# Reshaping a nanobody interface on ribosomal protein uL24

An isoleucine on a strand of the target offered a binder both a backbone to pair with and a hydrophobic side chain to lean on. That target was bacterial uL24, a protein of the large ribosomal subunit, and the binder was a nanobody. All structures and outcomes here were computed, and none was tested by experiment.

Target sequence: MNKIKVKDEVILIAGKDKGSIGTVTKITNNKVVVEGLNIAKKHVKPNPNAGVTGGIIDTEMPVAISNVAIYNAKTKKADRVGMRSDKEGNKERFFKSNGDSIV

Starting nanobody: QVQLQESGGGLVQAGGSLRLSCTASGRLDGIAVMGWFRQAPGKDREFVAAINLRNGKTDNAGSVKGRFTISRDNAKNTVYLQMNSLKPEDTAVYYCAASRSIRYTDEERYDYWGQGTQVTVSS

A model of the two together, with the target as the first chain:
Amino acid sequence: MNKIKVKDEVILIAGKDKGSIGTVTKITNNKVVVEGLNIAKKHVKPNPNAGVTGGIIDTEMPVAISNVAIYNAKTKKADRVGMRSDKEGNKERFFKSNGDSIV
Amino acid sequence: QVQLQESGGGLVQAGGSLRLSCTASGRLDGIAVMGWFRQAPGKDREFVAAINLRNGKTDNAGSVKGRFTISRDNAKNTVYLQMNSLKPEDTAVYYCAASRSIRYTDEERYDYWGQGTQVTVSS
Repeated sequence: MNKIKVKDEVILIAGKDKGSIGTVTKITNNKVVVEGLNIAKKHVKPNPNAGVTGGIIDTEMPVAISNVAIYNAKTKKADRVGMRSDKEGNKERFFKSNGDSIV
Repeated sequence: QVQLQESGGGLVQAGGSLRLSCTASGRLDGIAVMGWFRQAPGKDREFVAAINLRNGKTDNAGSVKGRFTISRDNAKNTVYLQMNSLKPEDTAVYYCAASRSIRYTDEERYDYWGQGTQVTVSS
């Protein structure tokens, strides 16, 4: 679980969006933000210099990294991340269920 | 365990409009996206439009942008495809589809499909 990276496809294993699959867009402090999921209404202050109108905005909120799992699209199931050396000797991640590389 | 039922297809003259509906029933847990694909005779099935059911964001294929609008009625578990300014090249079987994944332009991400509804645009 702790080898999740930005741009990984993950499935939520807990919470209101349990079972939904999305792409990790941000990782901080043992939390991840998943595109299009875990939406909450958030009061955002106006910032005309940044083009922010403000008000009550739907916002992708962080989820605990323990509440996501890597998603294996071939098996269509949550999976686990393994580590191995590739043909060039570099470390690579792989799906433990079927051995496919996680790119 | 998810059933999708399309309606609203038919014959229309070029320049006209149709509205397709797709109602989802069954176990909808995890479904994040509903969308539309189409298949013209002799061609591969192609993405048309999709809506993220969690935040309401939509995306349309370039070929229909500005002419087709996808929308939803969450209370009825229904999505709509409003098709305006129809052209003969829009003639196809239109399929509703549902996905747990927000990567909604990739046909392989859709686990559930309707039976399709024919749209025919005459010149």

Numbering ran sequentially along each chain, without an antibody scheme. In the binder's CDR3 loop, R100 and I102 formed backbone hydrogen bonds with that isoleucine, target I21, while R109 made a salt bridge to target E9. CDR2 reached target D17 through R54, and CDR1 met target S20 through G30. Each trial made replacements in the parent, the best design up to that point.

## The outer contacts and the paired strand

The G30→L/D111→V variant was predicted to lose much of its affinity. In the parent, the G30 backbone had hydrogen-bonded to target S20, and D111 had grazed target K76. The variant could not be placed reliably on the target. Crowding at the glycine site or loss of the acid might have been responsible, but the trial did not separate them.

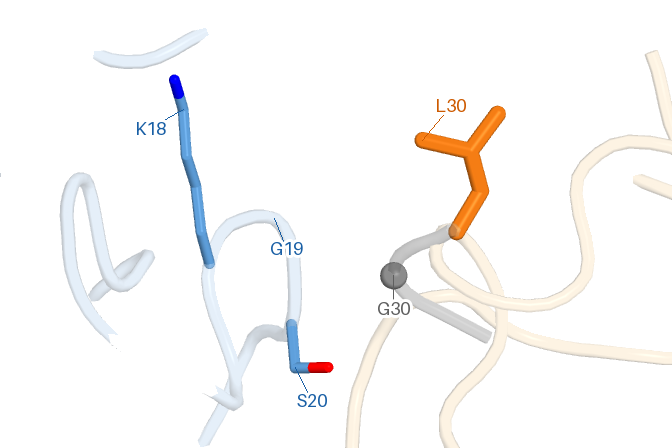
G30→L near target K18, G19 and S20, with the variant laid onto the parent's pose, the old side chain gray, the new one orange and target residues blue. Only one of the repeated predictions is pictured each time, with dashes for its possible hydrogen bonds; the description keeps to bonds found in a majority of the models.

D111→N alone weakened predicted binding. The aspartate had only brushed target K76, yet the variant had no dependable pose. Asparagine is similar in size but uncharged, which suggested that a negative charge was useful here even without close contact.

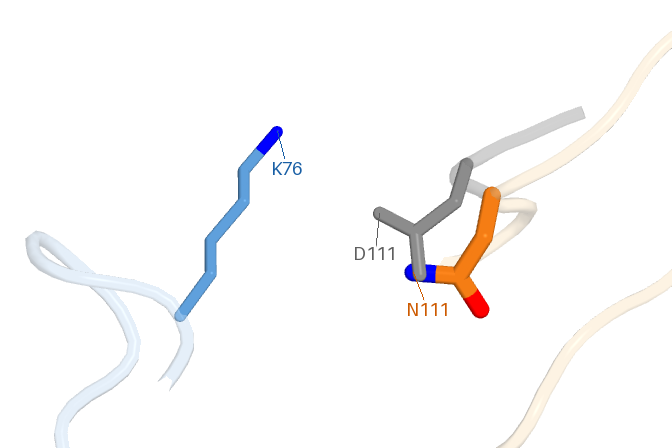
D111→N beside target K76.

The computed effect of N55→H on binding was essentially null. The asparagine had skimmed target G36, I39 and D58. Histidine settled against I39, and binder I102 gained contact with target G36, but the added packing brought no clear benefit. The starting design remained the parent.

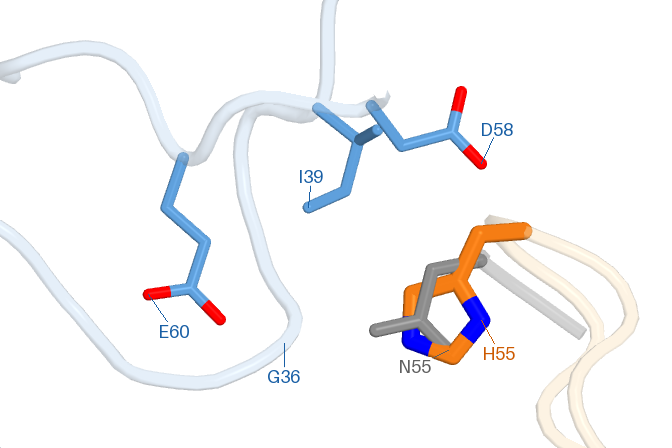
N55→H among target G36, I39, D58 and E60.

Applied to this binder, R100→Q/I102→N was predicted to be highly detrimental to binding. Besides pairing with target I21, R100 had hydrogen-bonded to target Y71, and I102 had rested on target G22, E35 and L37. No convincing pose survived. A charge and a branched hydrophobic side chain had gone together, so neither loss could be blamed alone.

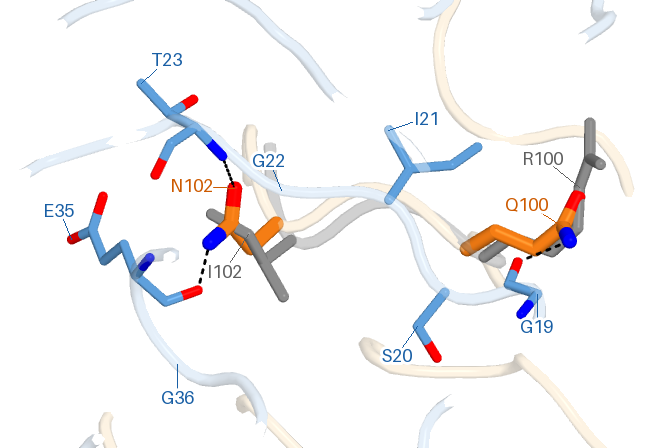
R100→Q/I102→N with target I21, G22, E35 and G36.

## The margin of CDR2

The N52→S variant was predicted to gain a great deal of affinity, and it became the parent. The asparagine had scarcely reached target G36, and serine made no lasting target contact, so direct contacts did not explain the gain. The smaller side chain may have let the neighboring loops settle more comfortably.

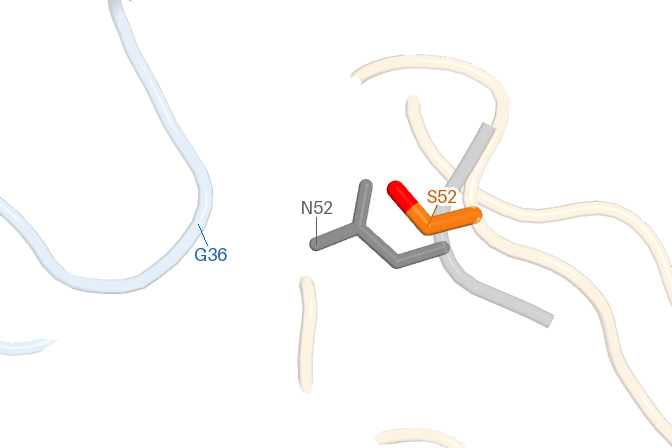
N52→S near target G36.

## The side chains of CDR3

I102→Y sharply weakened modelled binding. The backbone bond to target I21 persisted, but packing shifted from target G36 and L37 to E35 and G36. The aromatic ring was probably too bulky to sit well so close to the target's backbone.

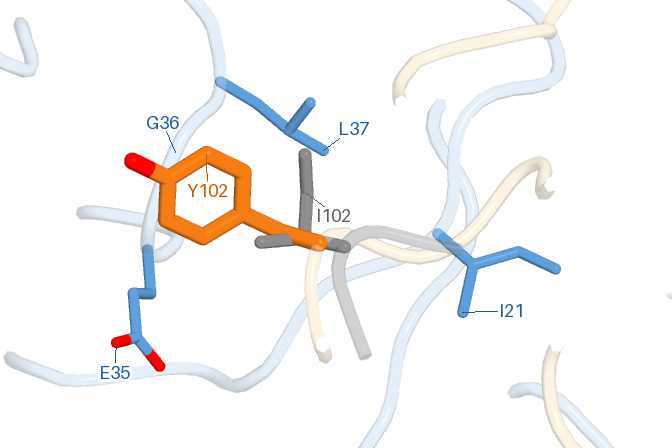
I102→Y with target I21, E35, G36 and L37.

The predicted effect of R109→Y on binding was unfavorable. Arginine had formed a salt bridge with target E9, whereas tyrosine hardly reached that residue. A neutral ring cannot balance a carboxylate's charge, which made the lost ion pair the likely cause.

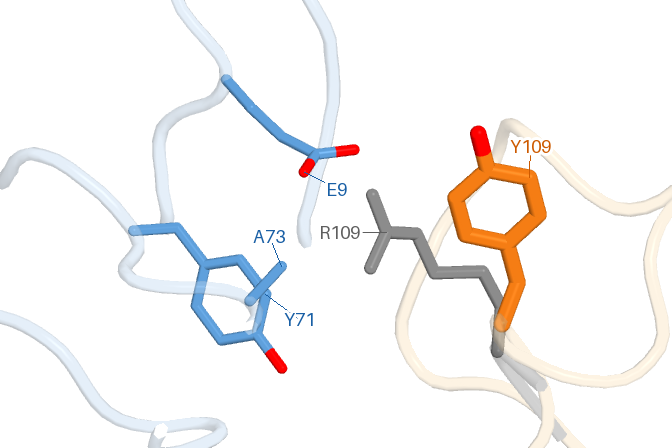
R109→Y near target E9, Y71 and A73.

In the same parent, R100→Y was predicted to be detrimental to binding. Tyrosine preserved the backbone pairing and packing with target I21, but lacked arginine's hydrogen bonds to target Y71 and the K76 backbone. It also gave up a positive charge and a flexible chain, which may have mattered more than those bonds. None of these CDR3 replacements was kept.

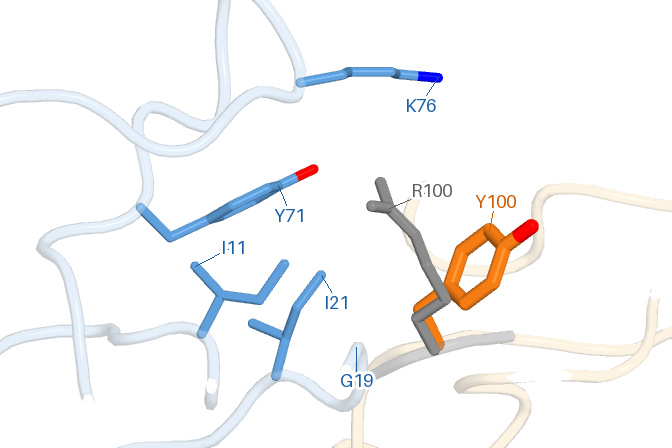
R100→Y with target I11, I21, Y71 and K76.

## Charged and polar contacts across the site

The R54→K/Y104→L variant was expected to gain affinity, and both replacements were carried forward. Lysine retained the packing and salt bridge with target D17, gave up a hydrogen bond to target S20 and leaned on target L37, which binder I102 no longer did. Position 104 had no stable target contact before or after. The visible changes centered on K54, but an indirect contribution from L104 could not be excluded.

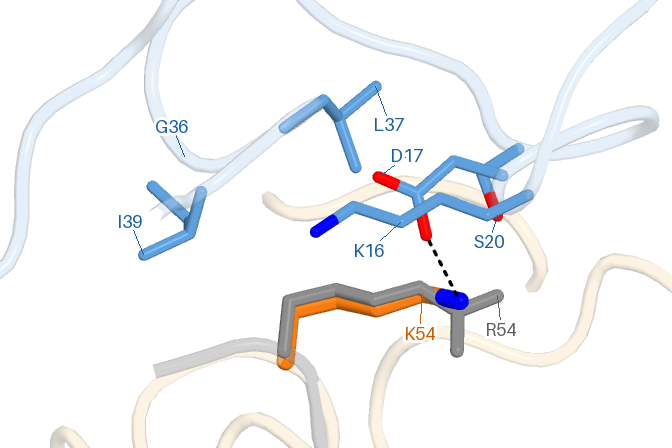
R54→K among target D17, S20, G36 and L37.

R100→V greatly weakened predicted binding. Arginine had lain across target I21 and reached target Y71 and K76, while the valine variant found no well-defined pose. A short, uncharged side chain was apparently a poor substitute, even next to a hydrophobic target residue.

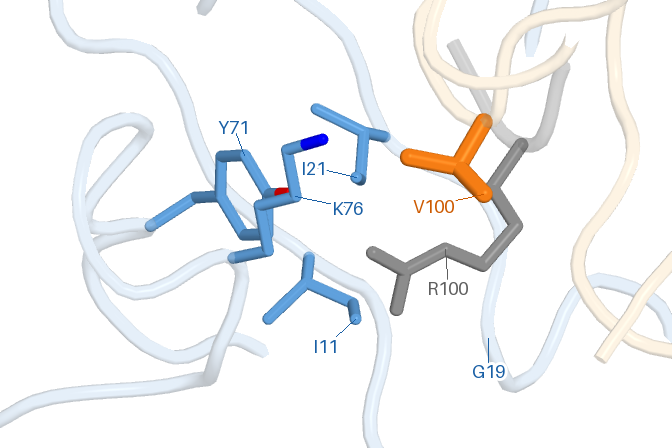
R100→V with target I11, I21, Y71 and K76.

For D111→E, the computed effect on binding was negligible, and the parent stood. In this parent, aspartate formed a salt bridge with target K76, whereas glutamate only brushed target Y71 and K76. Set beside the asparagine trial, this suggested that keeping a negative charge nearby mattered more than the exact bridge.

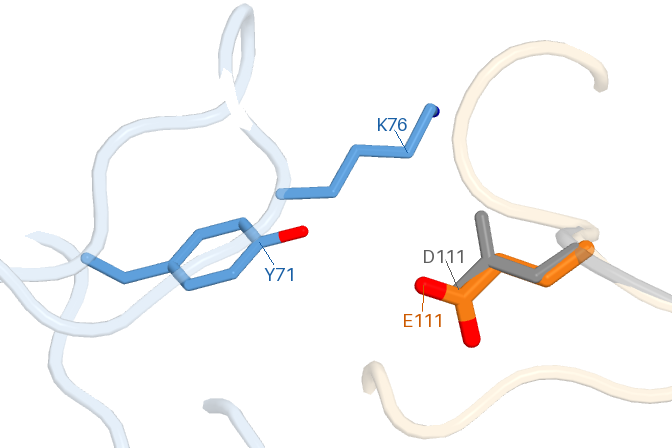
D111→E beside target Y71 and K76.

Applied to this binder, S101→D was predicted to be very harmful to binding. Serine had nestled against target I21, and with aspartate the binder's placement became uncertain. A carboxylate there would plausibly have been shielded from water by I21 and repelled by target E9.

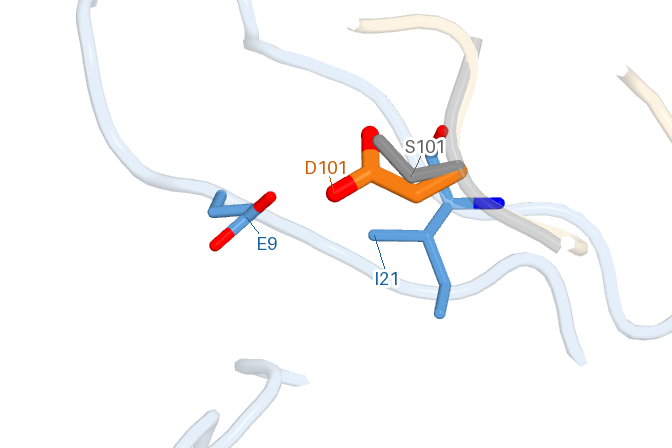
S101→D near target E9 and I21, with the variant laid onto the parent's pose.

The R103→K variant was predicted to keep about the parent's affinity and was not adopted. Both side chains made only glancing contact with target E9 and T23, so one flexible cation seemed to serve as well as the other.

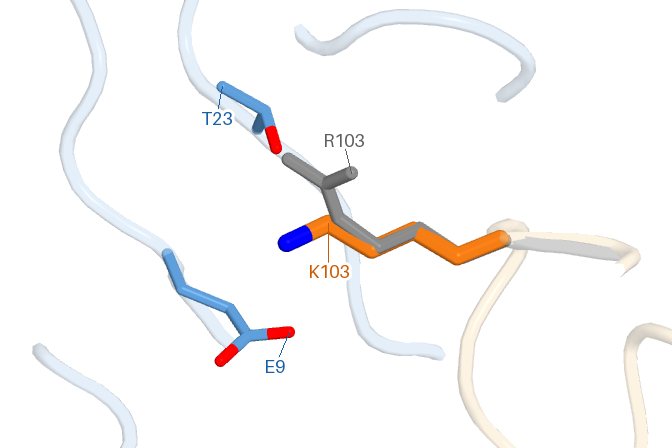
R103→K near target E9 and T23.

K54→E/N55→T severely weakened modelled binding. K54 had bridged to target D17 and rested on target L37, while N55 had lightly touched target G36 and D58. The variant yielded no trustworthy pose. Repulsion between the new glutamate and target D17 was the likeliest explanation, although threonine's share was not isolated.

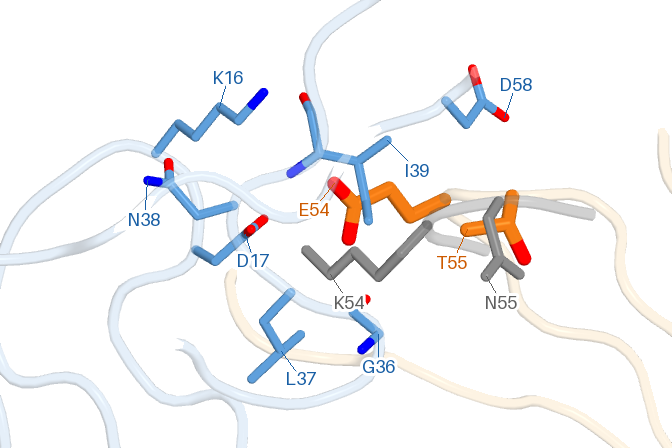
K54→E/N55→T near target D17, L37, I39 and D58, with the variant laid onto the parent's pose.

## The paired strand and its neighboring loop

The predicted effect of I102→T on binding was favorable, and this variant became the parent. Threonine kept the backbone bond to target I21 and the packing on target G36, while adding contact with target L37 and a hydrogen bond to the backbone of target E35. Branched like isoleucine but smaller and bearing a hydroxyl, it appeared better matched to a surface lined with backbone polar groups.

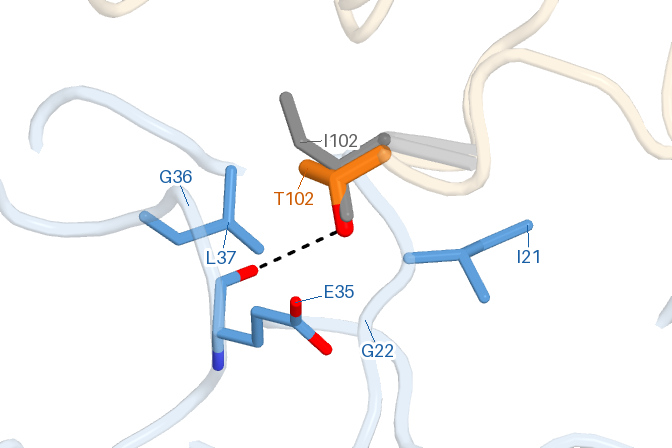
I102→T with target I21, E35, G36 and L37.

In the new parent, N55→D was predicted to be neutral for binding and was not retained. Both residues lay against target I39. Aspartate also brought its charge close to target E60 without an evident penalty, perhaps because water screened the repulsion at this edge.

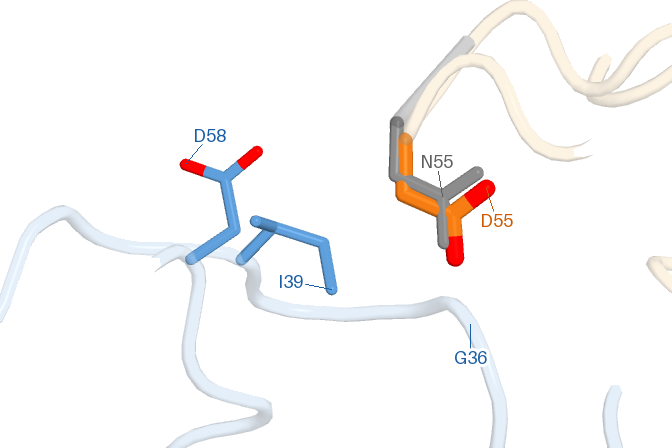
N55→D near target G36, I39 and D58.

The R100→K variant was expected to hold roughly the parent's affinity, and arginine stayed. Lysine maintained the pairing and packing with target I21 but dropped the hydrogen bonds to target Y71 and K76. Tyrosine had lost the same bonds and fared worse, so a long, positively charged side chain seemed to be the real requirement.

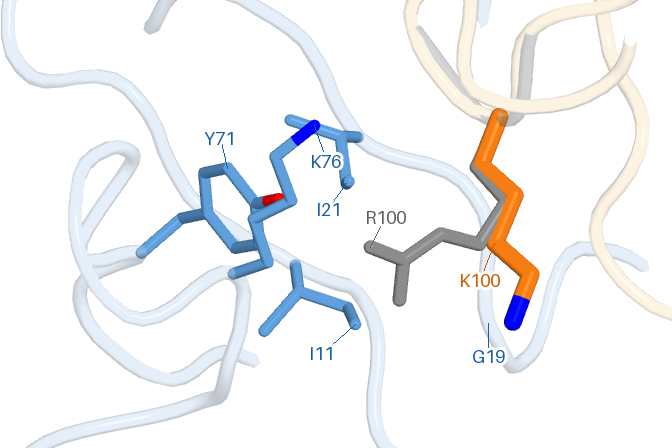
R100→K with target I11, I21, Y71 and K76.

T102→I/D111→Q strongly weakened predicted binding. Isoleucine lost the hydrogen bond to target E35 and the packing on target L37, and glutamine lost the salt bridge to target K76. Elsewhere, binder R100 let go of target Y71 and K76, and binder R103 lost a salt bridge to target E9. Both replacements probably contributed, given the earlier single changes at these positions, but their shares were unknown.

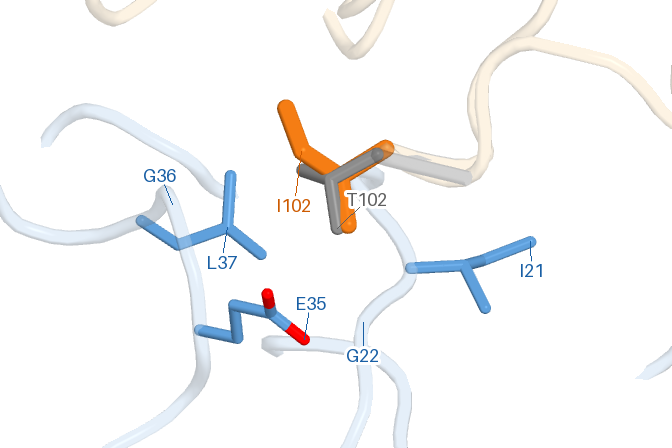
T102→I with target I21, E35, G36 and L37.

## The interface as a whole

The best design carried N52→S/R54→K/I102→T/Y104→L. It was predicted to bind far better than the starting nanobody, and its interface was modelled with confidence.

Final sequence: QVQLQESGGGLVQAGGSLRLSCTASGRLDGIAVMGWFRQAPGKDREFVAAISLKNGKTDNAGSVKGRFTISRDNAKNTVYLQMNSLKPEDTAVYYCAASRSTRLTDEERYDYWGQGTQVTVSS

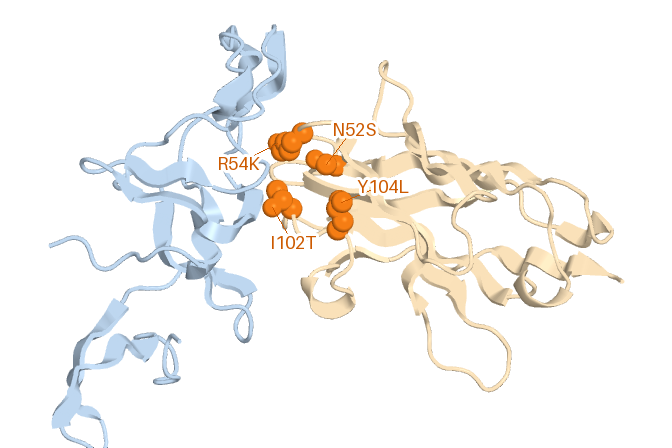
The final complex, with the target pale blue, the binder pale orange and the side chains that differ from the start as orange spheres.

The predictions favored a CDR3 whose backbone paired with target I21 at binder positions 100 and 102. Position 100 did best with a long cation, arginine or lysine, and position 102 with a compact threonine able to hydrogen-bond to the backbone of target E35. Between them, the small, neutral S101 lay against I21.

Around this core, the models preferred complementary charges: cations at binder 54 for target D17 and at binder 109 for target E9, and an acid at binder 111 near target K76. Serine was strongly favored over asparagine at binder 52 despite making no steady contact. Binder positions 55 and 103 tolerated the single replacements tried, while G30 and L104 were never assessed alone. The changes to avoid in the binder, by these predictions, were tyrosine at 100, 102 or 109, valine at 100, a neutral residue at 111, and an acid at 101 or, probably, at 54.